Student: The target is a YacL family protein from Vibrio: MEYEFTRNIFLGEYYVRCEMGYEVVARWLQEEIATSSDKIEQINEIISQSKSNPTKTFQYLGQEISVVFEDGEVLIRENCTGQPLELEEDFSIYESESESSCGLVDFESFLASWSEFIR

The starting binder is a nanobody: QVQLQESGGGLVQPGGSLRLSCAASGDTISRYSMGWYRQAPGHQRELVAVKNTDDVAAYTESVKGRFTISRDNARKMVYLQMNSLKPEDTAVYYCNALRGGAVSTDDSPWDYWGQGTQVTVSS

How does it sit?

Tutor: The structures and binding outcomes here are all computed rather than measured. Residues are numbered sequentially along each chain, not by an antibody scheme. The binder's CDR3 runs along a target strand, with Val103 pairing backbone to backbone with target Gln59, and also reaches a neighbouring helix. CDR2 meets target Gln42 and the stretch from Tyr60 to Gln63, while CDR1 supplies a salt bridge.

Student: With binder Gly100→Glu, is binding tightened or loosened?

Tutor: Greatly loosened, the predictions say. Gly100, in CDR3, lies lightly against Gln42, Glu45 and Ile46 on the target helix. The variant has no reliable placement, but a long acidic side chain could plausibly crowd the helix and repel Glu45.

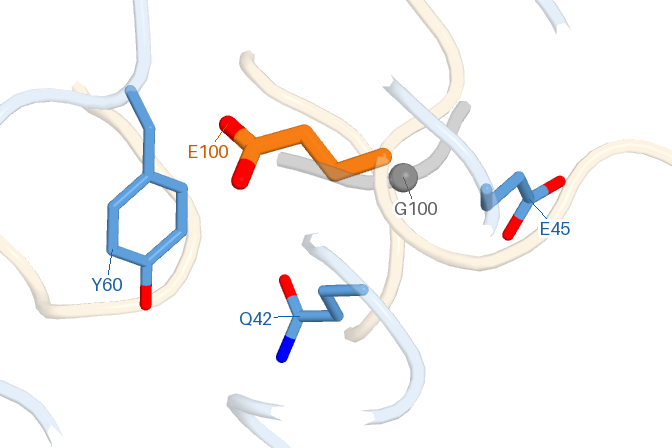
Binder Gly100→Glu, laid onto the earlier pose near target Gln42, Glu45 and Tyr60, with the old side chain gray, the new one orange and target residues blue. In every panel, a dashed line is a polar contact in that particular model; a bond that most other predictions lack is treated as absent in the text.

Student: What's the verdict on Arg31→Asn?

Tutor: Unfavourable, with weaker predicted binding. Arg31 forms CDR1's salt bridge, to target Glu41. This variant's position is uncertain too, though a shorter, neutral asparagine could not supply that charge pairing.

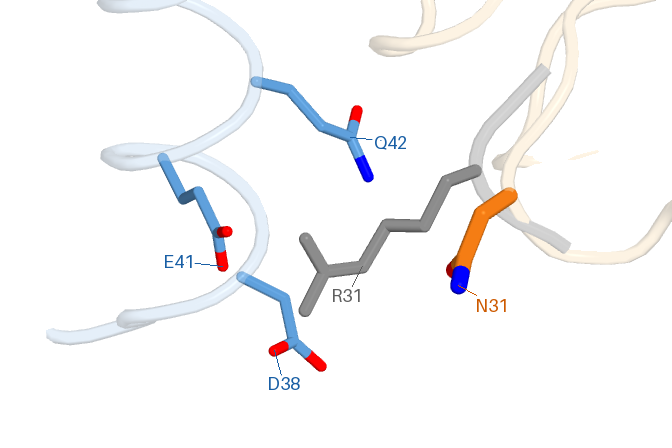
Binder Arg31→Asn near target Asp38, Glu41 and Gln42.

Student: Tell me if Thr53→Leu compromises binding.

Tutor: No, predicted binding is intact. In CDR2, threonine both touches and hydrogen-bonds to target Gln42; leucine keeps only the touch. The pose shifts, bringing binder Trp110 against target Gln49 and pulling binder Pro109 and Lys64 off their partners. The changes may offset one another, and the starting design stays.

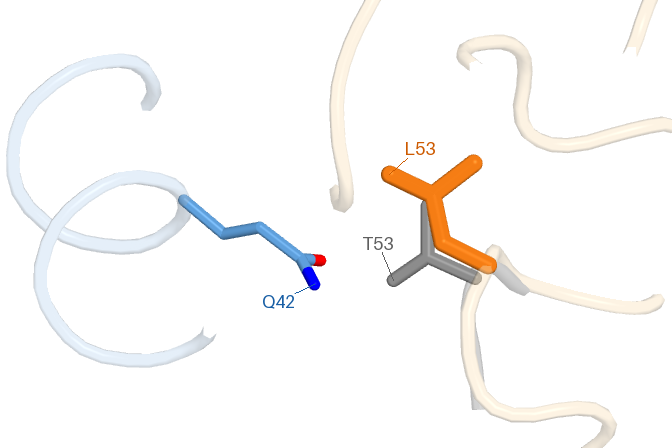
Binder Thr53→Leu beside target Gln42.

Student: Would the Asp54→Pro variant bind better or worse than the best design so far?

Tutor: Far worse, as modelled. Asp54 hydrogen-bonds to target Tyr60, and the proline variant cannot be placed with confidence. Proline restricts the backbone and lacks an amide hydrogen, so it may distort CDR2.

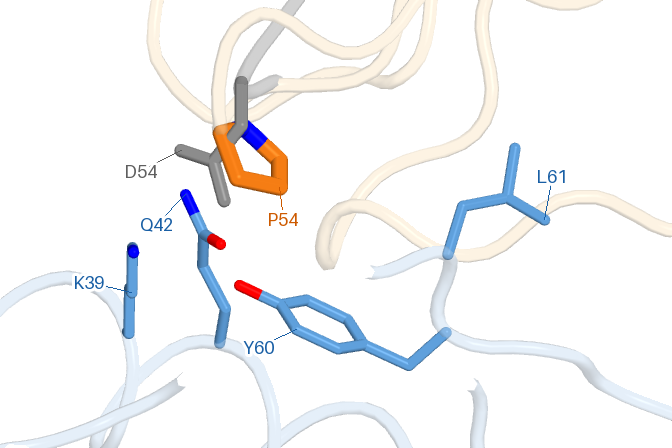
Binder Asp54→Pro near target Lys39, Gln42, Tyr60 and Leu61.

Student: Does Val103→Ala tighten or loosen binding?

Tutor: It is expected to loosen it sharply. Besides its backbone pairing, Val103 rests its side chain against target Gln59 and Leu61. No dependable pose emerges with alanine, whose methyl group is probably too small to support that pairing.

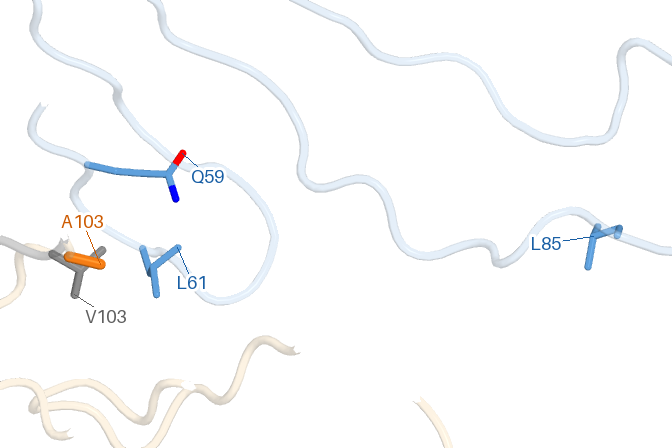
Binder Val103→Ala near target Gln59, Leu61 and Leu85.

Student: What's the verdict on Pro109→Met?

Tutor: Favourable: predicted binding improves. Proline in CDR3 touches target Lys56 and Phe58; the longer, flexible methionine keeps both and reaches Asn53, which may explain the gain. Elsewhere, binder Val50 and Ala58 meet target Leu87, though binder Arg99 loses its backbone hydrogen bond to target Gln49 and binder Glu46 nears the like-charged target Glu88. This becomes the best design so far.

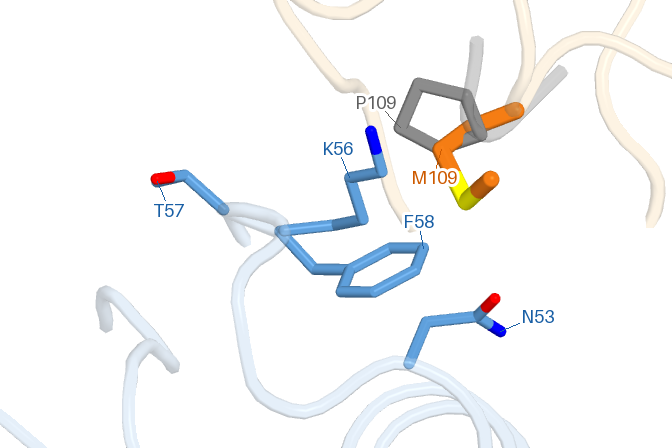
Binder Pro109→Met beside target Asn53, Lys56, Thr57 and Phe58.

Student: Tell me if Asp54→Ser compromises binding.

Tutor: No, it holds steady in the prediction. The hydrogen bond to target Tyr60 gives way to a backbone hydrogen bond with target Gln63. So aspartate seems dispensable, and proline's trouble more likely lies in its backbone. With no gain, Asp54 stays.

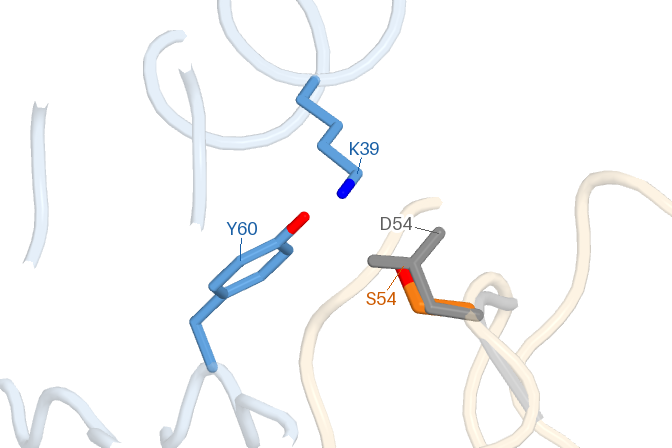
Binder Asp54→Ser near target Lys39 and Tyr60.

Student: Would Val50→Phe bind better or worse than the best design so far?

Tutor: Much worse, by prediction. Valine in CDR2 touches target Leu87, and phenylalanine adds Leu61. But binder Asp54 trades its bond to target Tyr60 for a salt bridge with Lys39, and binder Tyr59 leaves target Pro84. The bulky ring may push its neighbours out of place.

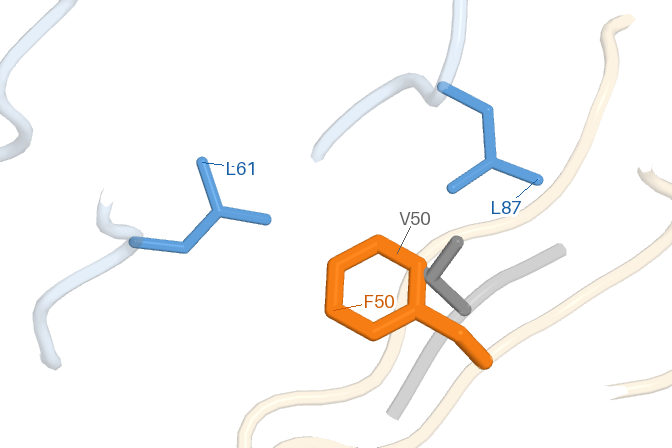
Binder Val50→Phe beside target Leu61 and Leu87.

Student: With Val103→Ile, is binding tightened or loosened?

Tutor: Seemingly neither, in the model. Isoleucine preserves the backbone pairing and the contacts with target Gln59 and Leu61. Like valine, it is branched, nonpolar and suited to strands. Valine is retained.

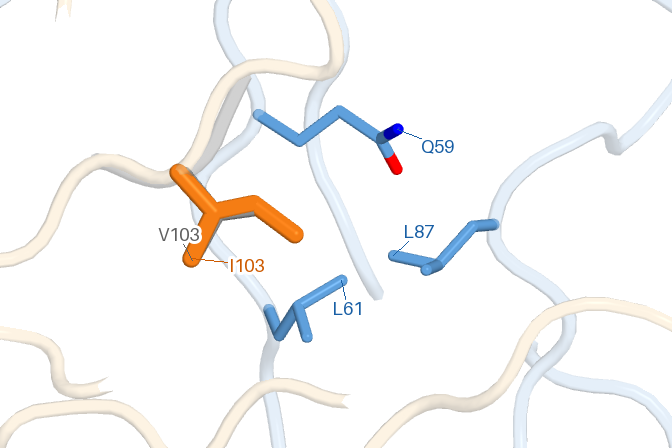
Binder Val103→Ile near target Gln59, Leu61 and Leu87.

Student: What's the verdict on Ser108→Asp?

Tutor: Favourable, with stronger computed binding. In the best design so far, this CDR3 serine only grazes target Lys56, whereas aspartate forms a salt bridge with it. Binder Asp106 gives up its own bridge to that lysine and hydrogen-bonds to the backbone of target Thr57. That division of labour may be the benefit. Asp108 is carried forward with Met109.

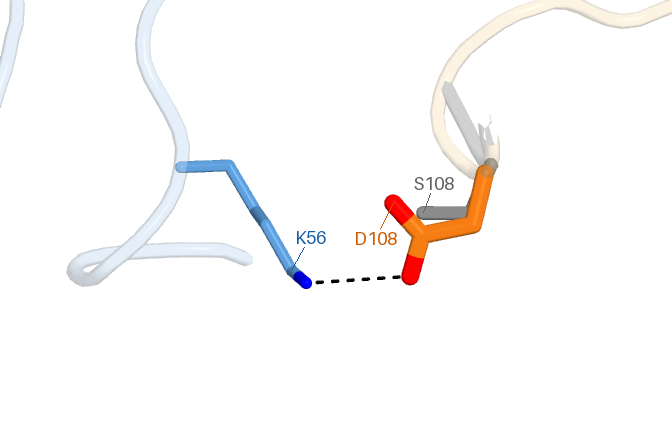
Binder Ser108→Asp beside target Lys56.

Student: Tell me if Tyr59→Arg compromises binding.

Tutor: No, it is predicted to be unaffected. This CDR2 tyrosine touches target Pro84 and pairs through its backbone with Leu85 and Leu87. Arginine keeps all but the Leu85 bond. Nearby, binder Lys64 leaves Pro84 for a salt bridge with target Glu86, perhaps compensating. The substitution isn't kept.

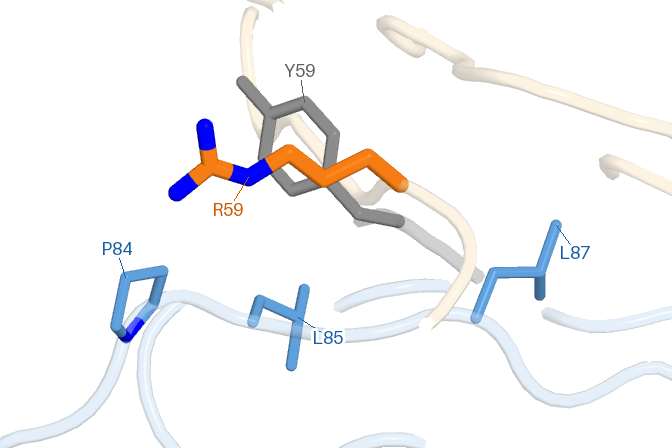
Binder Tyr59→Arg near target Pro84, Leu85 and Leu87.

Student: Would Tyr59→Phe bind better or worse than the best design so far?

Tutor: Neither; it is modelled as about the same. Phenylalanine keeps the contact with target Pro84 and both backbone bonds, so the hydroxyl appears to add little. Tyrosine remains.

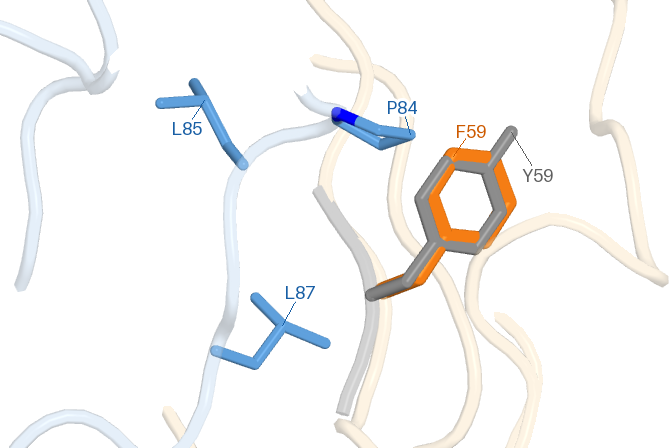
Binder Tyr59→Phe near target Pro84, Leu85 and Leu87.

Student: With Gly101→Ala, is binding tightened or loosened?

Tutor: Tightened, by the look of the prediction. Glycine offers a backbone hydrogen bond to target Gln42; alanine instead nestles against Gln42 and Tyr60. Its methyl probably fills a small gap between helix and strand, and may steady CDR3. Although binder Thr60 and Lys64 lose contacts, Ala101 joins the best design so far.

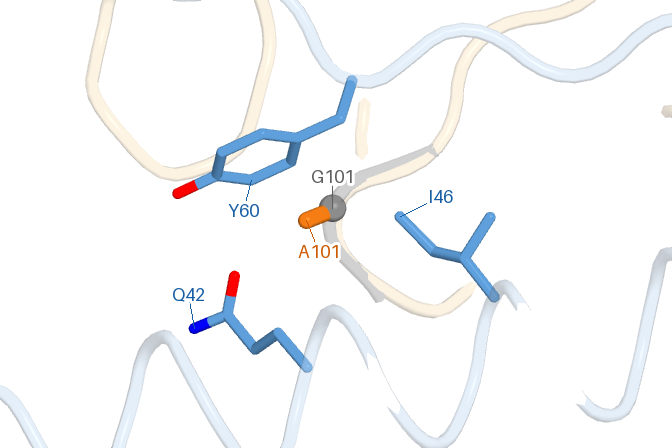
Binder Gly101→Ala near target Gln42, Ile46 and Tyr60.

Student: What's the verdict on Val103→Ser?

Tutor: Very unfavourable, with far weaker predicted binding and no trustworthy pose. Serine, like alanine, lacks the nonpolar bulk that valine and isoleucine lay against target Gln59 and Leu61. Backbone pairing alone apparently isn't enough.

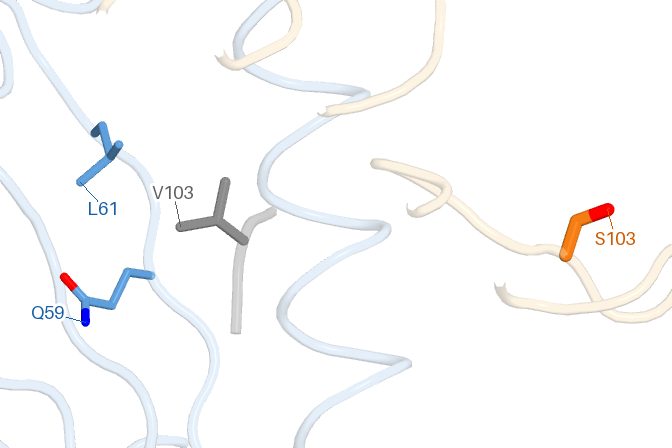
Binder Val103→Ser, laid onto the earlier pose near target Gln59 and Leu61.

Student: Tell me if Ala101→Gln compromises binding.

Tutor: Yes, the predictions say it does. Glutamine still touches target Gln42 and Tyr60, and a few contacts appear elsewhere, so the contacts don't explain the decline. A spot that suits a methyl may be too cramped for a long polar side chain.

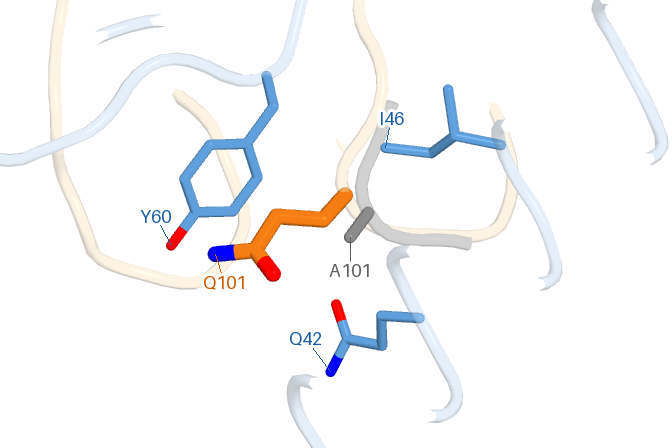
Binder Ala101→Gln near target Gln42, Ile46 and Tyr60.

Student: Would Ser104→Ala bind better or worse than the best design so far?

Tutor: Worse, as computed. This CDR3 serine hydrogen-bonds to the backbone of target Thr57. Alanine has no hydroxyl and touches target Phe58 instead, which seems a poor exchange.

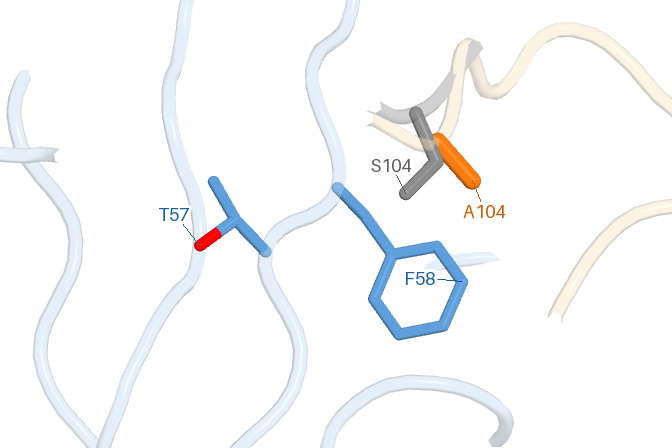
Binder Ser104→Ala beside target Thr57 and Phe58.

Student: With Asp106→Ser, is binding tightened or loosened?

Tutor: Loosened, going by the model. Aspartate lies against target Lys56 and hydrogen-bonds to the Thr57 backbone, while serine only brushes them. It probably lacks the reach, and it also removes a negative charge near the lysine.

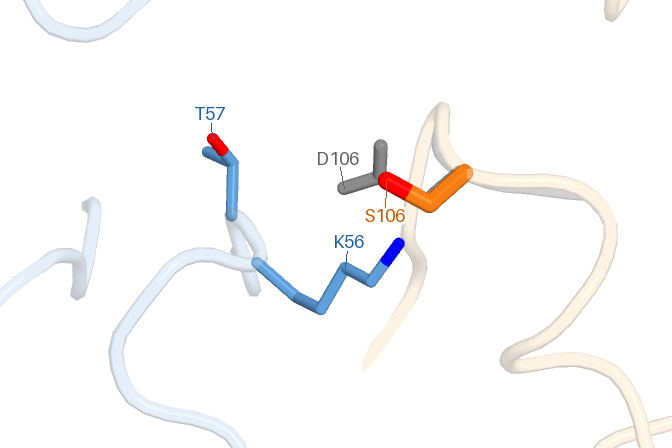
Binder Asp106→Ser beside target Lys56 and Thr57.

Student: What's the verdict on Leu98→Lys?

Tutor: Unfavourable: predicted binding weakens. This CDR3 leucine now makes only slight contact with target Gln49, whereas lysine hydrogen-bonds to it and touches target Phe58. Those gains don't account for the result; partly burying a charge may cost more than they return.

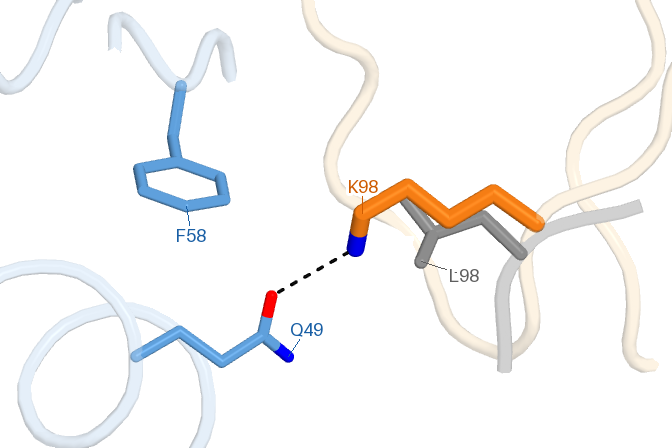
Binder Leu98→Lys beside target Gln49 and Phe58.

Student: Which design comes out best overall?

Tutor: The one with Gly101→Ala/Ser108→Asp/Pro109→Met, which has a confidently modelled interface and is predicted to bind far better than the start.

Its sequence is: QVQLQESGGGLVQPGGSLRLSCAASGDTISRYSMGWYRQAPGHQRELVAVKNTDDVAAYTESVKGRFTISRDNARKMVYLQMNSLKPEDTAVYYCNALRGAAVSTDDDMWDYWGQGTQVTVSS

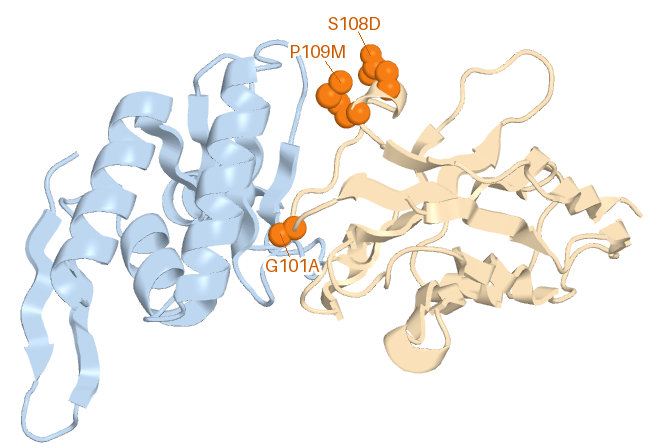
The final complex, with the target pale blue, the binder pale orange and the side chains at binder positions 101, 108 and 109 as orange spheres.

Student: So what does this target want from a binder?

Tutor: The predictions favour a CDR3 fitted closely along the target strand from Phe58 to Leu61. Binder position 103 needs a branched nonpolar side chain, valine or isoleucine, alongside its backbone pairing. Toward the helix, small residues fare best: glycine at 100 and alanine at 101, with Ala102 against target Ile46 and Phe58. Binder Ser104 and Asp106 provide hydrogen bonds to the target's Thr57 backbone, Asp108 pairs with its Lys56, and Met109 covers its Asn53, Lys56 and Phe58.

CDR2 holds target Gln42 and Tyr60 through Gln63, and is more forgiving: it tolerates leucine at 53, serine at 54, and arginine or phenylalanine at 59. In CDR1, arginine is preferred over asparagine at 31.

The predictions argue against shrinking 103, removing the hydrogen-bonding groups that reach from 104 and 106, and placing glutamate at 100, glutamine at 101, lysine at 98, proline at 54 or phenylalanine at 50. Extra contacts seem to help only where the side chain's size and chemistry fit.